# Mutating a minibinder against an ArsR family regulator

The target was an ArsR family transcriptional regulator from Herpetosiphonaceae.

Target sequence: MTGIIELIAQTTGCCAPASAGLNETEAEAISADFQVFAHPVRVQLLTLLTNSTDDVCVCDLEAAVAVKQPTVSYHLKLLREAGLVSCERRGPWAYYRVERERLASLKARINRHLDTWNR

Starting binder: MSKAERARIISRIMKILRKAVDTLYKELAKASKGDEERRKEIKAEIKRLAKEVESLNKRRRALKQ

Predicted starting complex, target first:
């Protein structure tokens, strides 16, 4: 008799549903996913690269944005370190491409988390 | 012709020239190491075209001002 009452109290006295919160590690991982997009230059660069059928020379990326070359290089480095773009040197030029499967995985993780906020 | 139109034309020319340089690098990789004159000619053309691309990029950047 006592164990049933305590079991009911444990299941009915719980403060939040199992899906209501995130532990710190999960929150950090999702926050890192959002941070990949959290800069206007990175949004511009990703948009250019995803809309291109071919690899894009860094000189063309620099021409398409309103920031100087060191700033473009810095944001491309961040995207490359996140695994979203890769770089290939062809002679004196660097070419960038988006890693489409990795971008799709990132988008899926973000969308799955955002869907929990619409309840 | 507008600045934007000139920049787009320059960008198209630059892409053509970069593709030509890519082809020349492939030709250089195929050339026999014993054929010094052919390798020298290919390297010279690569340098000439790469310099032209750099010049075109400077012109394109000037159009953004």
């Amino acid at each position: 008799m006592t164990g049933i009452i305590e079991l009911i109290a444990q299941t009915t006295g719980c403060c939040a549903p199992a899906s209501a919160g995130l532990n710190e590690t999960e929150a950090e991982a999702i926050s890192a996913d959002f941070q990949v997009f959290a800069h206007p230059v990175r949004v511009q660069l990703l948009t250019l690269l995803t809309n291109s059928t071919d690899d894009v020379c860094v000189c063309d990326l620099e021409a398409a944005v309103a920031v100087k070359q060191p700033t473009v290089s810095y944001h491309l480095k961040l995207l490359r370190e996140a695994g979203l773009v890769s770089c290939e040197r062809r002679g004196p030029w660097a070419y960038y491409r988006v890693e489409r499967e990795r971008l799709a995985s990132l988008k899926a993780r973000i969308n799955r988390h955002l869907d929990t906020w619409n309840r | 012709m507008s600045k934007a139109e000139r920049a787009r034309i320059i960008s198209r020319i630059m892409k053509i020239l970069r593709k030509a340089v890519d082809t020349l690098y492939k030709e250089l990789a195929k050339a026999s190491k014993g054929d010094e004159e052919r390798r020298k000619e290919i390297k010279a053309e690569i340098k000439r075209l790469a310099k032209e691309v750099e010049s075109l990029n400077k012109r394109r950047r000037a159009l953004k001002q």

Every structure and effect on binding described here came from computation rather than experiment.

## Step 1: R18M and A50K

Following R18M and A50K, predicted binding was far worse than for the parent, the starting design. In the parent, R18 on helix 1 packed against target C57 and W93, formed a salt bridge with target D60 and hydrogen-bonded to target Y95. A50, on helix 2, lay against target W93. The variant could not be placed reliably. Methionine lacks arginine's charge, and lysine may have crowded the target's tryptophan.

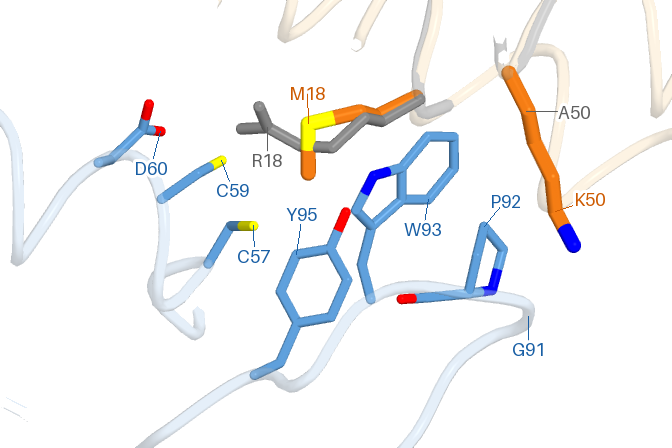
R18M and A50K laid onto the parent's pose near target C57, D60, W93 and Y95, with old side chains gray, new ones orange and target residues blue. In every panel, a dashed line is a polar contact in that particular model; the description keeps to bonds found in a majority of the models.

## Step 2: D22G, A50R and K64N

The model indicated that D22G, A50R and K64N greatly weakened the interface. Binder D22 had only grazed target R90, while K64 had hydrogen-bonded to the backbone of target E62 and V65. No dependable pose emerged. A long, charged residue beside target W93 was again a suspect, although glycine could also have destabilized helix 1.

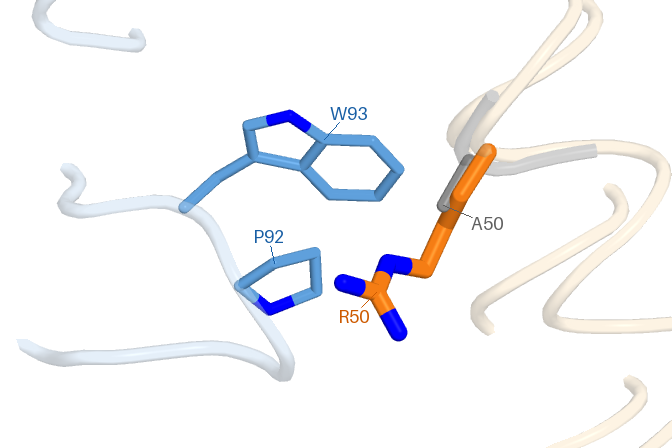
A50R laid onto the parent's pose beside target P92 and W93.

## Step 3: R18L and R60A

Against the target, the R18L/R60A variant performed far worse than the parent in prediction. R60, on binder helix 2, had hydrogen-bonded to the backbone of target C59, packed against target A63 and formed a second salt bridge to target D60. Removing both arginines took away that aspartate's salt-bridge partners, plausibly explaining why no clear pose remained.

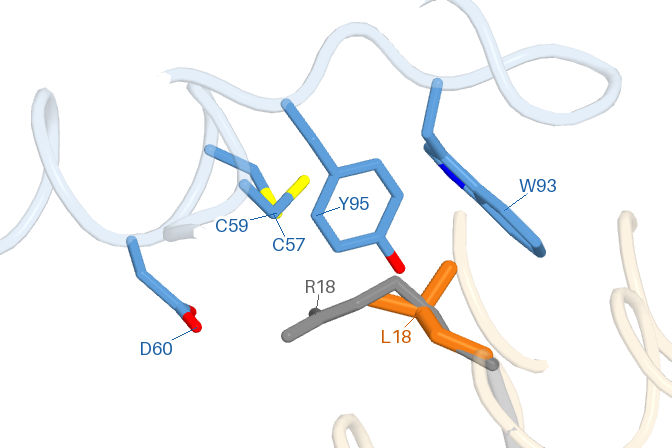
R18L laid onto the parent's pose near target C57, D60, W93 and Y95.

## Step 4: R18E, D22E and R60T

The computed interface for R18E, D22E and R60T was far worse than the parent's. The binder adopted a different pose, in which none of the new residues kept steady contact with the target. Both salt bridges were gone, and a glutamate at position 18 would probably have repelled target D60 in the original arrangement.

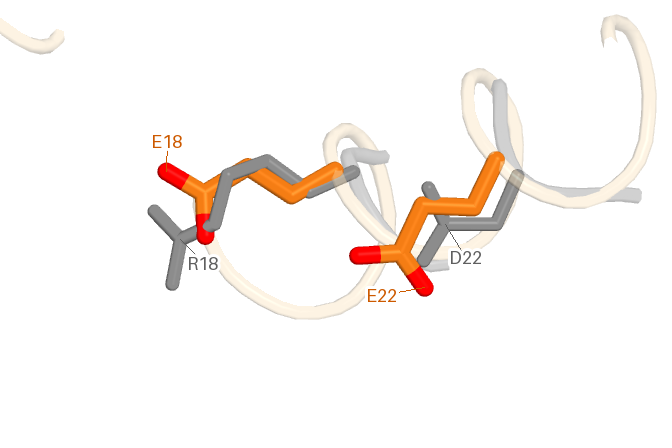
R18E and D22E, with the parent laid onto the new pose and no target residue close enough to draw.

## Step 5: D22Q, A50D and N57S

D22Q, A50D and N57S likely made a far poorer binder than the parent, with no trustworthy pose. Binder D22 and N57 had merely brushed target R90 and C59, respectively. Since both arginines remained, suspicion fell on A50D: burying a carboxylate against target W93 would cost it favorable interactions with water.

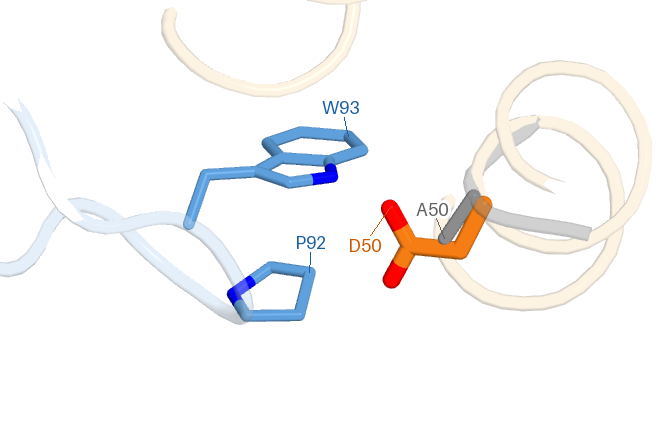
A50D laid onto the parent's pose beside target P92 and W93.

## Step 6: R18E and R60F

With R18E and R60F, the target was predicted to be bound far less well than by the parent, and the pose was unresolved. Phenylalanine might have replaced R60's packing on target A63, but its ring could supply neither the backbone hydrogen bond nor the salt bridge. Position 18 again brought like charge toward target D60.

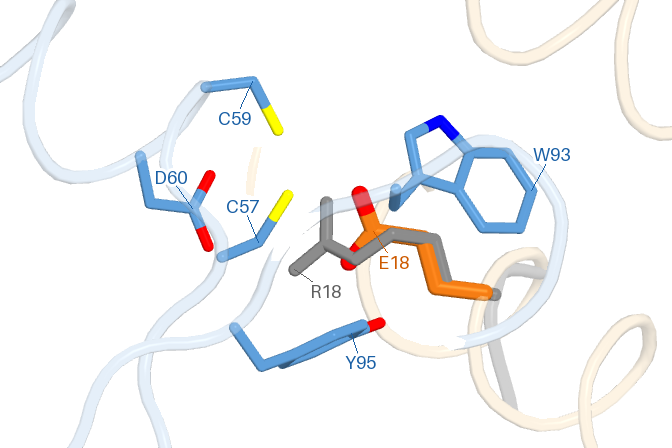
R18E laid onto the parent's pose near target C57, D60, W93 and Y95.

## Step 7: Y25W, N57F and R60Q

In the model, Y25W, N57F and R60Q sharply weakened the interface. Y25, on binder helix 1, had rested on G91 in a target loop. The larger rings at positions 25 and 57 may have fitted poorly, and glutamine, although able to hydrogen-bond, lacked R60's charge and reach. Without a reliable pose, these explanations stayed tentative.

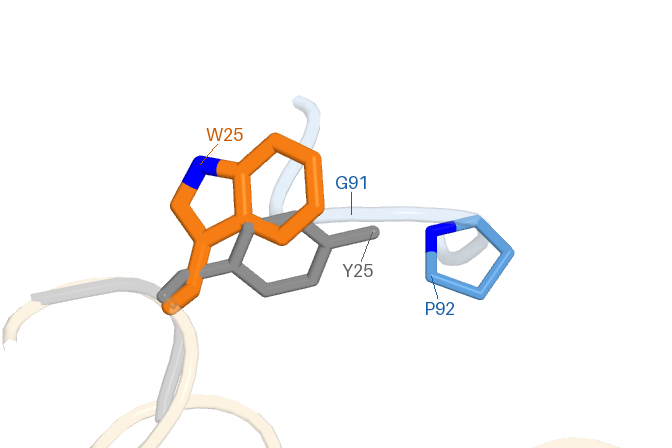
Y25W laid onto the parent's pose beside target G91 and P92.

## Step 8: R18E, Y25G and R60L

The R18E/Y25G/R60L variant fared far worse than the parent in the calculations and had no convincing placement. It gave up both salt bridges to target D60 and the ring covering target G91. Such broad losses could not reveal how much the tyrosine mattered by itself.

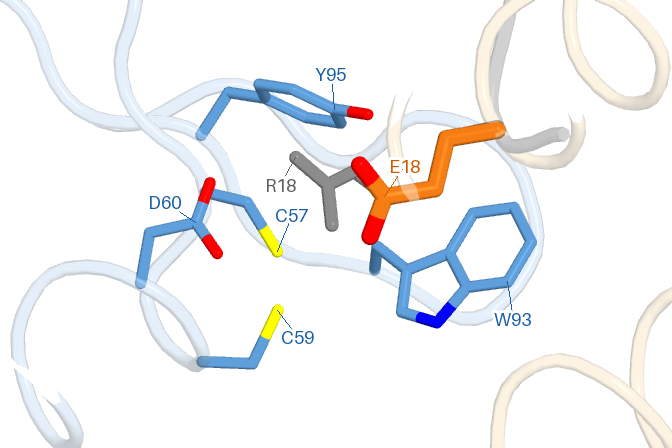
R18E laid onto the parent's pose near target C57, D60, W93 and Y95.

## Step 9: R18Y and K64R

The predicted interface for R18Y and K64R rated far below the parent's, and the binder's position was uncertain. K64R preserved the charge near the backbone of target E62 and V65, making R18Y the likelier cause. Tyrosine can pack and hydrogen-bond, but offered no positive charge to target D60.

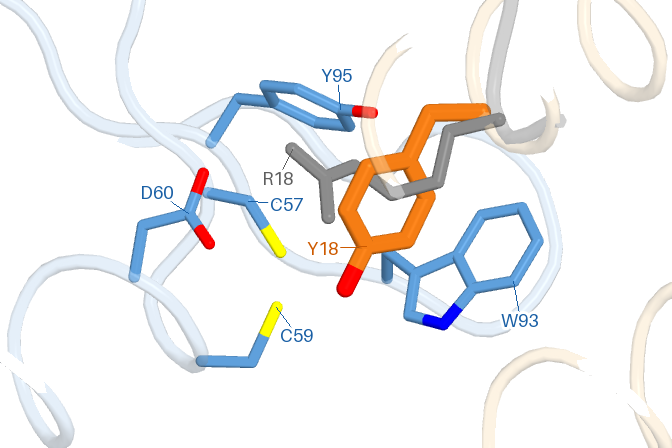
R18Y laid onto the parent's pose near target C57, D60, W93 and Y95.

## Step 10: D22Q, A50N and R60S

D22Q, A50N and R60S gave what was likely a much poorer binder than the parent. No firm pose was found. Serine was probably too short to replace R60's contacts with target C59, D60 and A63, while asparagine put a polar amide where alanine's methyl had met target W93.

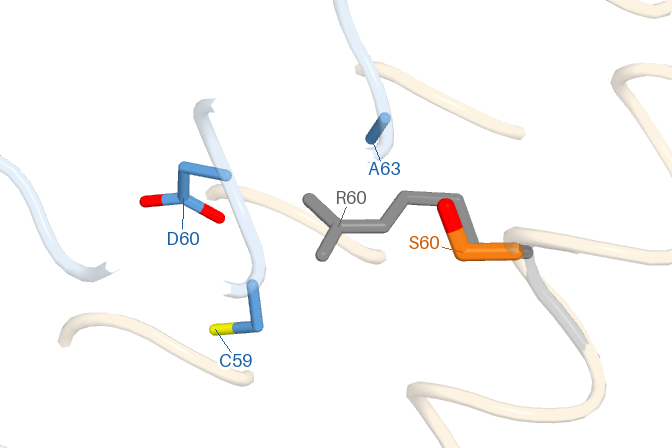
R60S laid onto the parent's pose near target C59, D60 and A63.

## Step 11: R18L and V21L

After R18L and V21L, expected binding fell far below the parent's, leaving no credible pose. Binder R18 and V21 had both packed against target W93 from helix 1. Two leucines kept that surface hydrophobic, but removed R18's polar bonds and may have overfilled the space at position 21.

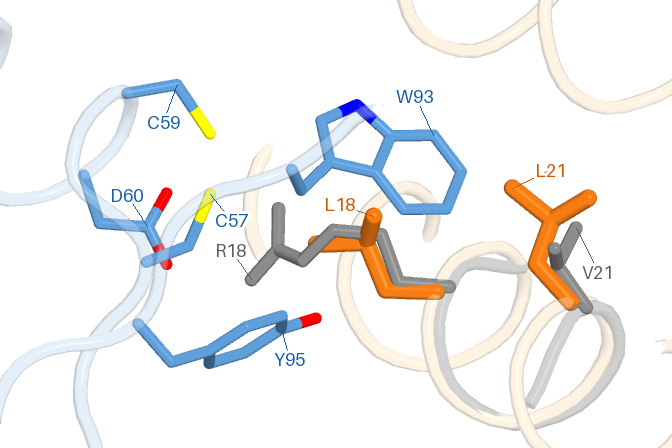
R18L and V21L laid onto the parent's pose near target C57, D60, W93 and Y95.

## Step 12: A50V, R61Y and K64Q

The model indicated that A50V, R61Y and K64Q strengthened the interface, and this variant became the parent. V50 kept alanine's contact with target W93 and also reached target P92. A compact hydrocarbon plausibly suited these rings better than the polar residues tried earlier. Q64 exchanged lysine's hydrogen bonds for one to the backbone of target A63, against which it also packed. Binder position 61 made no steady target contact before or after. No mutation could be credited alone.

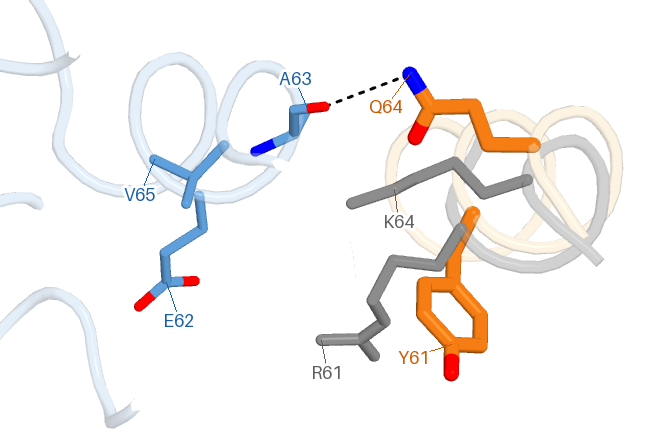
K64Q and R61Y, shown with target E62, A63 and V65.

## Step 13: K15W, R18W and R60M

Against the target, the K15W/R18W/R60M variant was predicted to perform far worse than the new parent. Binder K15 had only skimmed target D60, but together these mutations replaced three positive side chains around that aspartate with largely nonpolar ones. No reliable pose resulted, suggesting that bulk could not substitute for charge pairing.

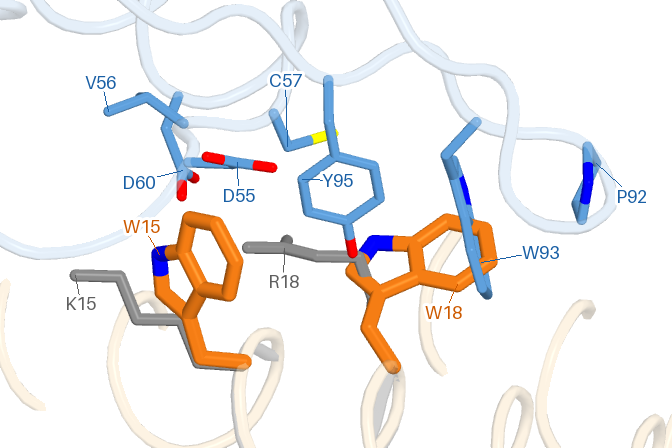
R18W and K15W laid onto the parent's pose near target C57, D60, W93 and Y95.

## Step 14: D22W and D35E

The computed interface for D22W and D35E was better than the parent's, and both were carried forward. Where binder D22 had scarcely reached target R90, W22 packed against it. Tryptophan offers a broad face for an arginine to lie on, unlike the glycine, glutamate and glutamine tried earlier. Binder Y25 also gained contact with target P92. Position 35, in a binder loop, made no steady target contact with either residue, so D22W was the likelier contributor, though it was not tested alone.

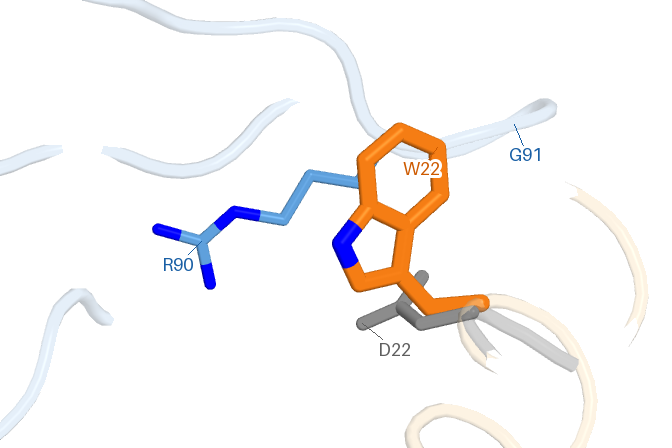
D22W beside target R90 and G91.

## Step 15: R18I and Y25W

R18I and Y25W likely produced a far poorer binder than the parent, without a dependable pose. Isoleucine could not reproduce R18's bonds to target D60 and Y95, and tryptophan may have disturbed the fit that Y25 had against target G91 and P92.

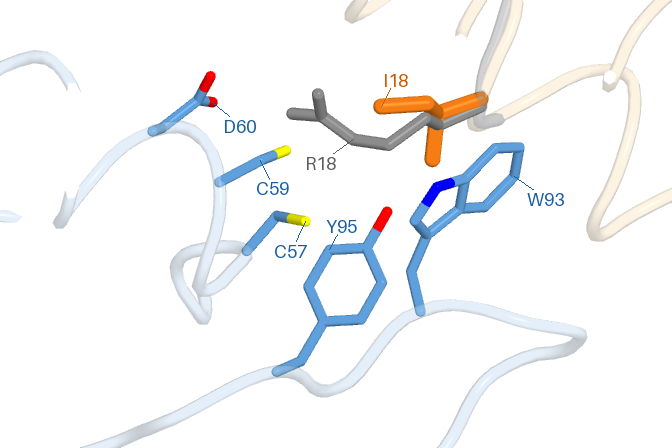
R18I laid onto the parent's pose near target C57, D60, W93 and Y95.

## Step 16: R18I and Y25Q

Following R18I and Y25Q, modelled binding was far worse than the parent's, and the pose was again uncertain. Glutamine removed the ring lying on target G91 and P92. The similar outcome with two very different residues at position 25 pointed toward the shared R18I, although both replacements for tyrosine could also have been harmful.

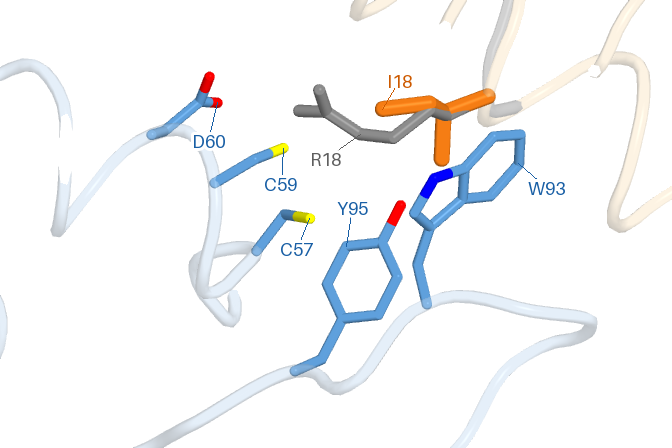
R18I laid onto the parent's pose near target C57, D60, W93 and Y95.

## Step 17: Y25K, N57Q and R60E

According to the model, Y25K, N57Q and R60E greatly weakened the interface, leaving no clear placement. Glutamate probably turned R60's attraction to target D60 into repulsion, while lysine lacked Y25's flat surface for the target loop. N57Q altered only a marginal contact with target C59.

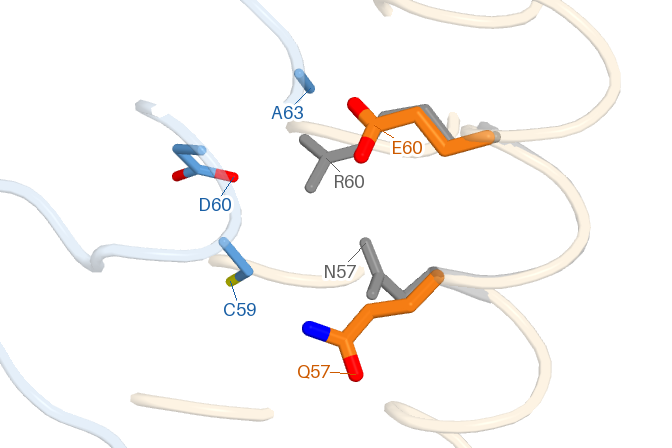
R60E and N57Q laid onto the parent's pose near target C59, D60 and A63.

## Step 18: M1P and K51G

The M1P/K51G variant performed about on par with the parent in prediction and was not kept. Neither position, at the binder's N-terminus and in helix 2 respectively, made steady target contact before or after, consistent with the unchanged outcome.

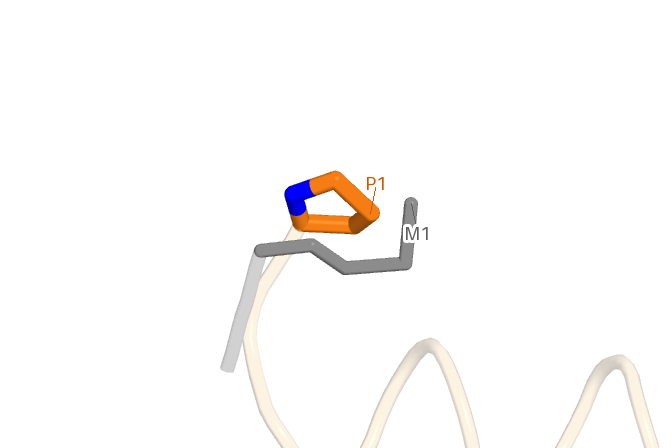
M1P, with no target residue close enough to draw.

## The resulting design

The best design came from step 14 and carried D22W, D35E, A50V, R61Y and K64Q. Its interface was modelled with confidence, and its predicted binding was far better than the starting design's.

Final binder: MSKAERARIISRIMKILRKAVWTLYKELAKASKGEEERRKEIKAEIKRLVKEVESLNKRRYALQQ

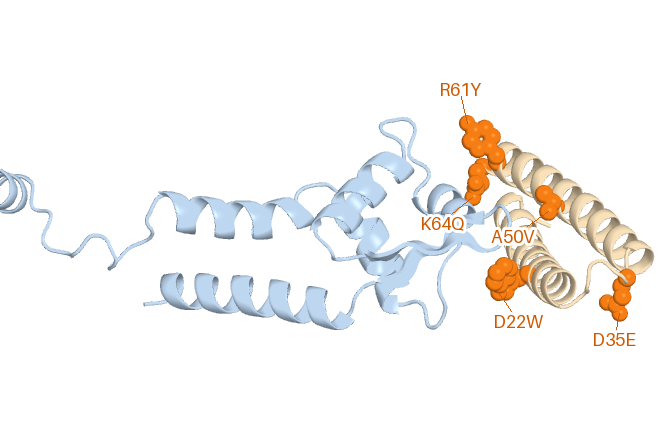
The final complex, with the target pale blue, the binder pale orange and side chains that differ from the start as orange spheres.

## What the target wants from a binder

The predictions favored arginines at binder positions 18 and 60, both paired with target D60. R18 also engaged target C57, W93 and Y95, and R60 engaged target C59 and A63. Every variant lacking either arginine fared far worse, although each carried other mutations too.

Around target W93, the favored side chains were compact and hydrophobic: valines at binder positions 21, 50 and 53, with V50 also reaching target P92. Aromatic residues extended this patch, W22 against target R90 and Y25 against target G91 and P92. At the other end, binder Q64 supplied a hydrogen bond to the backbone of target A63.

The predictions argued against neutral or acidic replacements for either arginine, and against charged or polar residues at binder position 50.